# Designing an antibody Fv against a Shewanella antibiotic biosynthesis monooxygenase

The binder covers a surface where a helix runs out into a proline-containing loop, with a second helix on one side and several lysines on the other. The target is an antibiotic biosynthesis monooxygenase from an unclassified Shewanella, possibly just one domain of it. Every structure here is a model, and each gain, loss or tie is calculated rather than measured.

Target sequence: MNKVTLTGYILVPEAELKAVIEALKVHSQLTKQEPGCLSFSVTQDASNPFKFYVSETFKNQQAFDHHQQRTSHSNWALVSKNVSRHYQFNSLIKD

Starting Fv: VH: QVQLVQSGAEVKKPGASVKVSCKASGYTFTDDDIHWVRQAPGQRPEWMGWIDPDDGETKYSQKFQDRVNLTRDTSASTVFMELINLRFEDTAIYYCIRETERGPWGQGTLVTVSS VL: EIVLTQSPLSLPVTLGQPASISCRSSQDLGDSDDYGGVNWFQQRPGQSPRRLIYKNSERVSGVPDRFSGSGSGTDFTLRISRVEAEDIGVYYCMQKGYAPYTFGQGTRLEIK

Numbering is sequential along each chain, not by an antibody scheme. Binder residues are marked VH or VL.

At the start, VH D33 and VH D52 form salt bridges with target K59, and VH E57 forms one with target K3. VH K59 hydrogen-bonds to the backbone of target K32, E34 and C37, while the VL loops rest on the helices and target P35. Each trial makes one replacement in the parent sequence, meaning the best design up to that point.

## CDR-L1 and the VH contacts near the target's lysines

Trial 1 makes VL G36D, which is predicted to bind worse. The glycine only grazes target H66, and the aspartate variant yields no reliable model of the complex. CDR-L1 may need glycine's backbone freedom, or may not tolerate another acid, but the contacts cannot settle this.

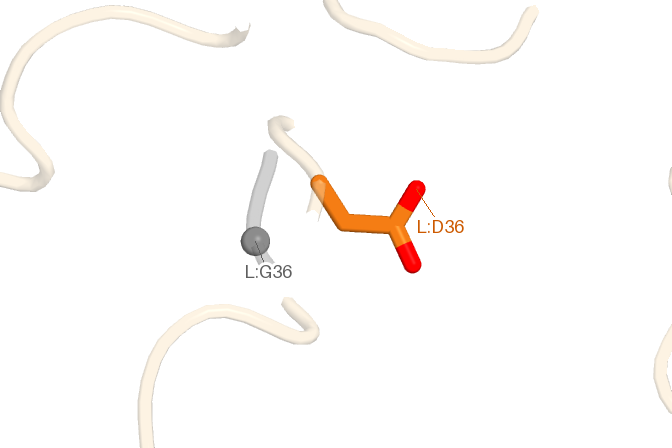
Close-up of VL G36D, with the old side chain gray and the new one orange; target residues are blue in these views, though none is near enough to appear here. In every panel, a dashed line is a polar contact in that particular model; the text follows the consensus of the predictions, so the two can differ.

With VH W50L, trial 2 is predicted to bind worse. The tryptophan lies against target L38 and K59 and hydrogen-bonds to the backbone of target P35. With leucine, the binding position becomes uncertain. Leucine has neither the broad ring nor its NH donor, so hydrophobicity alone is probably insufficient.

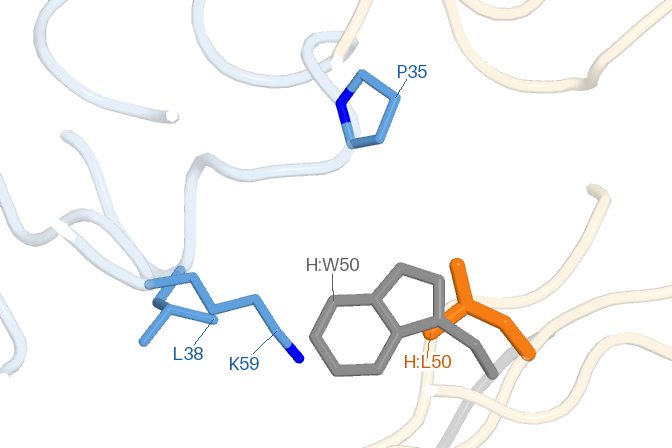
VH W50L with target P35, L38 and K59.

In trial 3, VL S32L leaves predicted binding about the same. Neither side chain touches the target consistently. Elsewhere, VH D55 gains a salt bridge with target K94, while VL Y35 loses its hydrogen bond to target N60 and its contact with target Q62. These shifts may offset each other, and the parent sequence stays.

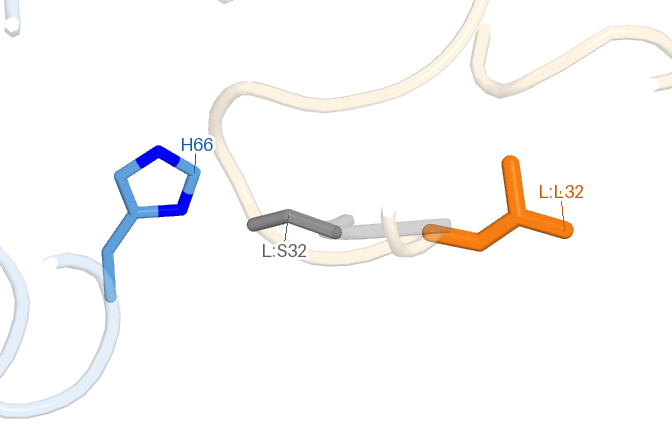
VL S32L with target H66.

Trial 4, VH D54E, is also predicted to bind about equally well. Both acids merely brush target M1, so the extra methylene appears to reach nothing useful. The aspartate is retained.

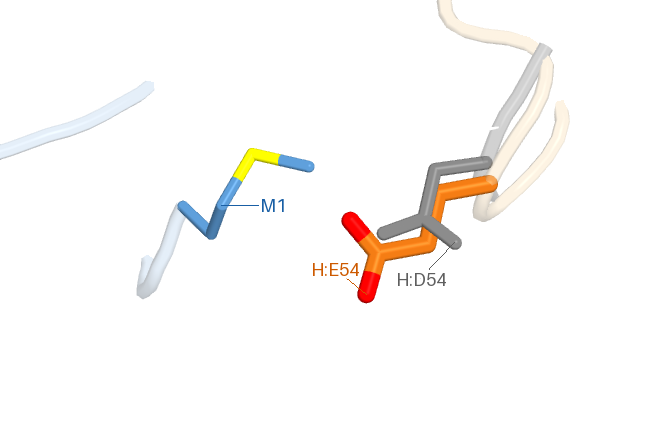
VH D54E with target M1.

Trial 5 introduces VH D33E, and the variant is predicted to bind worse. The aspartate pairs with target K59, whereas the glutamate version cannot be placed on the target with confidence. Since the charge is unchanged, the likely issue is geometry: a longer side chain may hold the carboxylate in the wrong spot. The starting design remains the parent sequence.

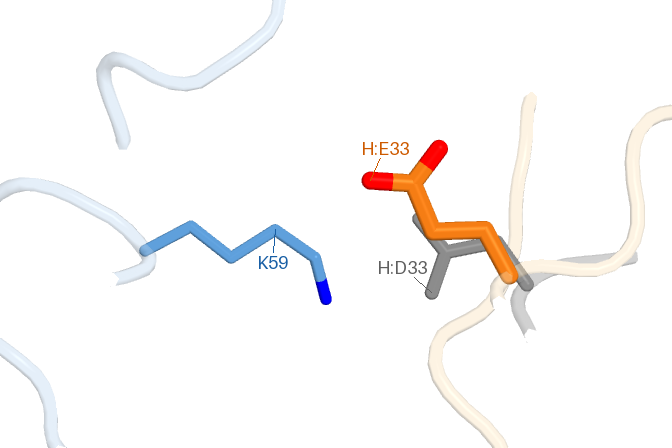
VH D33E with target K59.

## The VL loops over target P35 and the helices

VL G97L, in trial 6, is predicted to bind better and becomes the parent sequence. The glycine makes glancing contact with target Q33, E34, P35 and H66, and the leucine only with P35 and H66. VL Y35 also loses its hydrogen bond to target N60 and its packing against target Q62 and A63. These contacts do not explain the gain, although replacing a flexible glycine might steady CDR-L3.

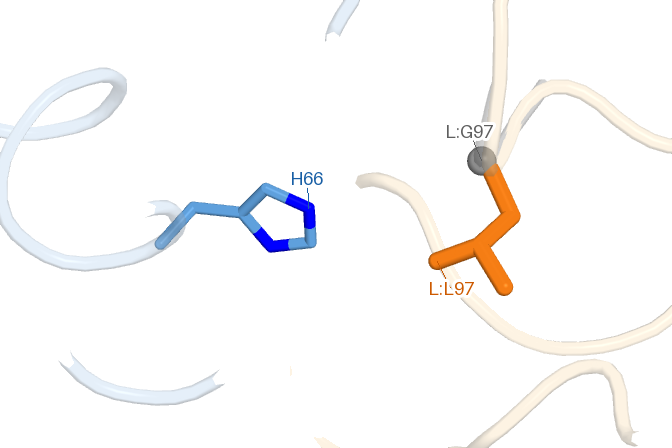
VL G97L with target H66.

Trial 7 makes VL Y35S, which is predicted to bind far worse. In the parent sequence, the tyrosine rests against target P35 and H66, both good partners for an aromatic ring. Serine gives no dependable arrangement of the complex. It keeps a hydroxyl but presumably leaves the ring's space empty.

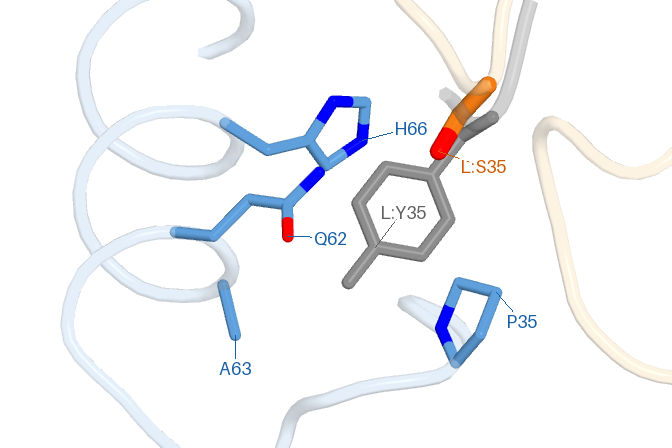
VL Y35S with target P35, Q62, A63 and H66.

The replacement in trial 8, VL Y98W, is predicted to bind better and is carried forward alongside VL L97. Tyrosine and tryptophan both contact target L30, Q33 and R70. With the partners unchanged, the benefit plausibly comes from the larger indole covering more of the leucine and the long glutamine and arginine side chains.

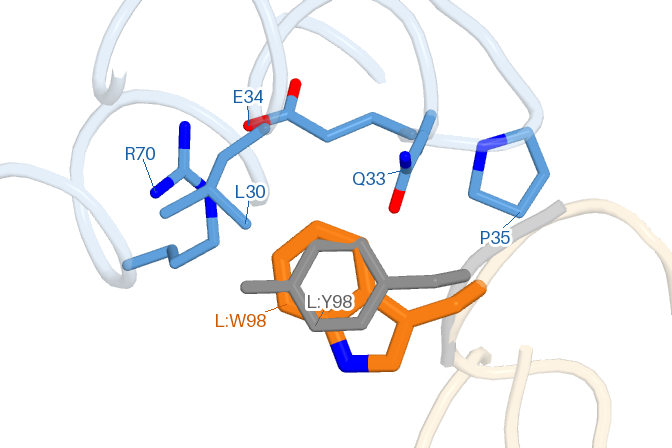
VL Y98W with target L30, Q33, E34, P35 and R70.

For trial 9, VL Y35F is predicted to bind worse. The tyrosine sits on target P35 and H66, while the phenylalanine sits on target Q62, A63 and H66. A hydrogen bond from VL S32 to target Q69, present in this parent sequence, also disappears. The setback is smaller than with serine, suggesting that the ring does much of the work. The hydroxyl may help position it, though no hydrogen bond from it to the target is evident in this parent sequence.

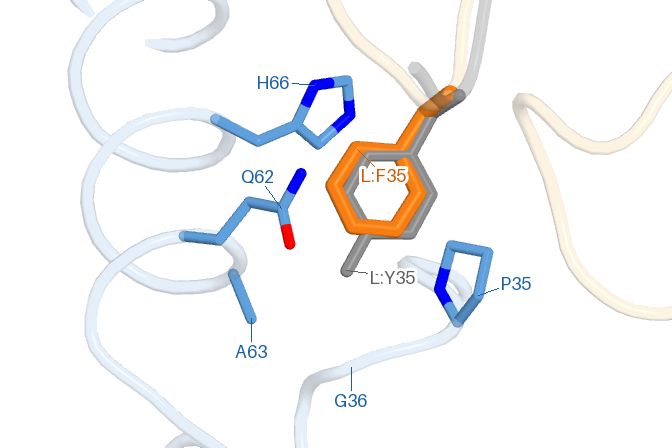
VL Y35F with target P35, G36, Q62, A63 and H66.

## The VH acidic patch and the CDR-L1 tyrosine

Trial 10 repeats VH D54E, now with VL L97 and VL W98 in place, and predicted binding is again essentially unchanged. The aspartate skims target M1 and K94, while the glutamate hydrogen-bonds to the backbone of M1. A bond to a chain end, probably mobile and exposed to water, may be worth little. The replacement is not kept.

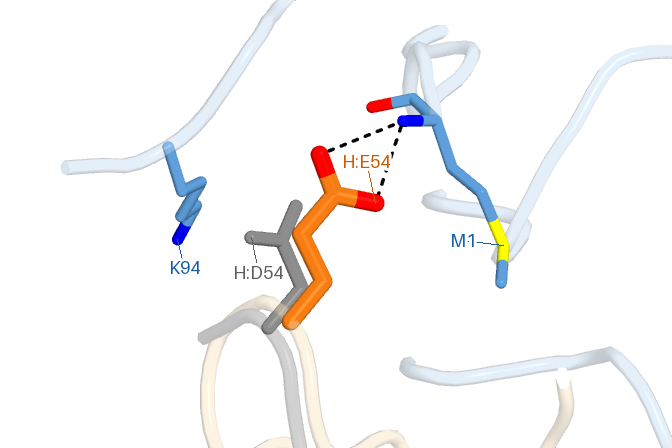
VH D54E with target M1 and K94.

VL Y35V, in trial 11, is predicted to bind much worse. The tyrosine's contacts with target P35 and H66 give way to a complex that cannot be reliably modelled. Valine is hydrophobic, but short and branched near the backbone. Together with serine and phenylalanine, this suggests a need for aromatic reach, with tyrosine the best of those tried.

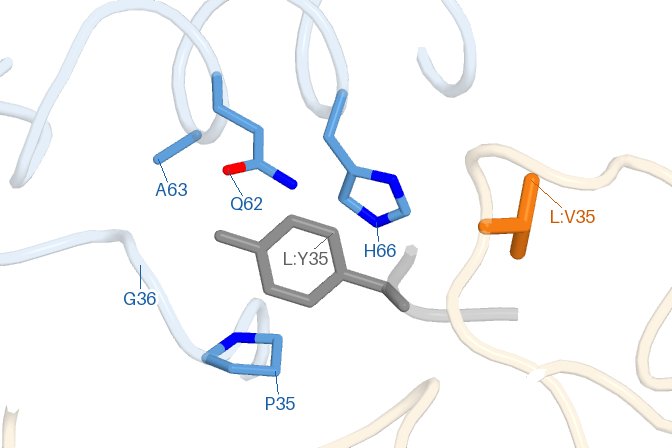
VL Y35V laid onto the parent sequence's pose, with target P35, G36, Q62, A63 and H66.

Trial 12 makes VH D54I, which is predicted to bind about as well as the parent sequence. Where the aspartate only brushes target M1 and K94, the isoleucine leans against K94. Meanwhile, VH D52 loses its salt bridge with target K59. The gain and loss may cancel, and the aspartate stays. With both glutamate and isoleucine tolerated, this looks like a permissive edge position.

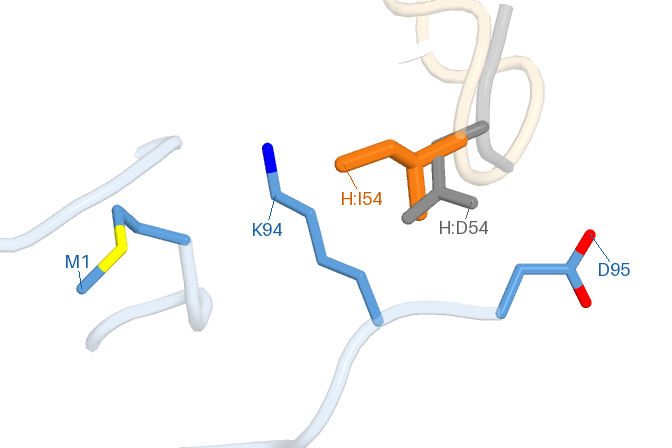
VH D54I with target M1, K94 and D95.

With VH D33Y, trial 13 is predicted to bind far worse. Tyrosine cannot replace the aspartate's salt bridge with target K59, and no trustworthy binding position emerges. The ring both removes the charge and adds bulk. Given the glutamate result, this site seems to need a side chain that is short as well as acidic.

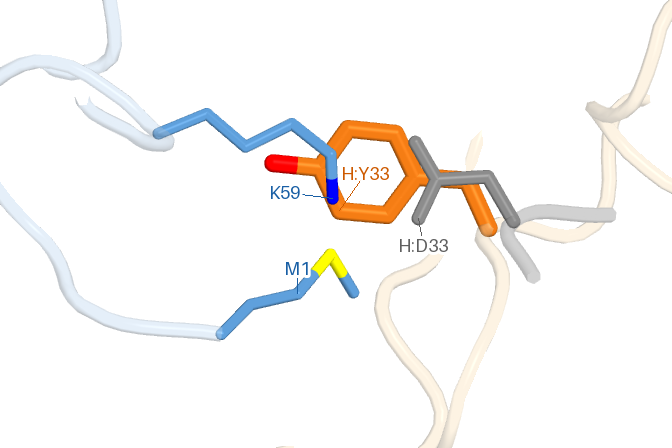
VH D33Y laid onto the parent sequence's pose, with target M1 and K59.

## CDR-L3 beside the target's proline loop

In trial 14, VL L97F is predicted to bind much worse. Leucine lightly touches target P35 and H66, and phenylalanine only P35. VL Y35 gains contact with target G36, but the hydrogen bonds from VL S32 to target Q69 and from VL D34 to target Q62 are lost. The rigid ring may disturb neighboring CDR-L1. Leucine beats both glycine and phenylalanine, which points to a preference for moderate size.

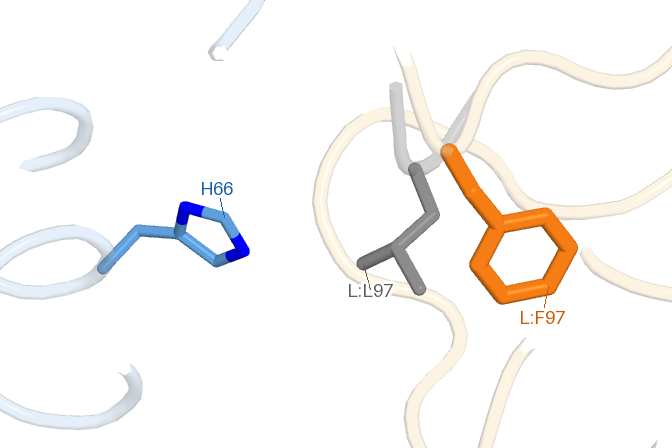
VL L97F with target H66.

Trial 15, VL A99V, is predicted to bind better and becomes the parent sequence. Valine keeps alanine's backbone-to-backbone hydrogen bond with target Q33 and adds packing against target Q33 and P35. Its extra methyl groups probably fill spare room beside the proline. The hydrogen bond from VL S32 to target Q69 is lost here too, so that bond appears dispensable.

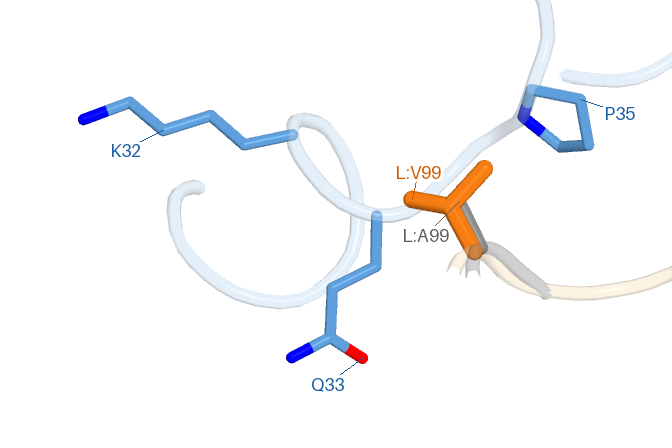
VL A99V with target K32, Q33 and P35.

## The resulting interface

The best design overall carries VL G97L, Y98W and A99V, all in CDR-L3. It is predicted to bind far better than the starting Fv, and its interface is modelled with confidence.

Final Fv: VH: QVQLVQSGAEVKKPGASVKVSCKASGYTFTDDDIHWVRQAPGQRPEWMGWIDPDDGETKYSQKFQDRVNLTRDTSASTVFMELINLRFEDTAIYYCIRETERGPWGQGTLVTVSS VL: EIVLTQSPLSLPVTLGQPASISCRSSQDLGDSDDYGGVNWFQQRPGQSPRRLIYKNSERVSGVPDRFSGSGSGTDFTLRISRVEAEDIGVYYCMQKLWVPYTFGQGTRLEIK

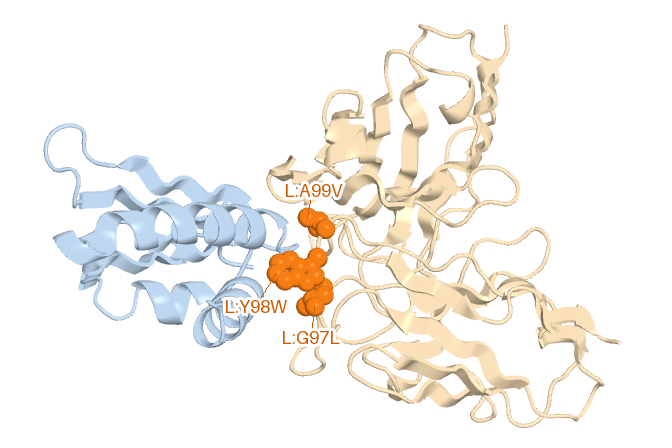
The whole final complex, with the target pale blue, the binder pale orange and the side chains that differ from the start as orange spheres.

## What this target wants from a binder

The predictions favor acids facing the target's lysines. VH D33 and VH D52 pair with target K59, where VH position 33 prefers the short aspartate. VH D55 and VH E57 pair with target K3, though neither is varied here. VH position 54 offers little to gain with the replacements tried.

Around target P35, the models favor nonpolar cover combined with hydrogen bonds to the target backbone. VH W50 and VL V99 supply both, supported by the untested VH K59 and VL Y101. On the helices, they favor tyrosine at VL 35 against target H66, and tryptophan at VL 98 across target L30, Q33 and R70. A medium-sized leucine suits VL 97.

The predictions argue against a longer or aromatic side chain at VH 33, leucine at VH 50, aspartate at VL 36, phenylalanine at VL 97 and, particularly, small side chains at VL 35.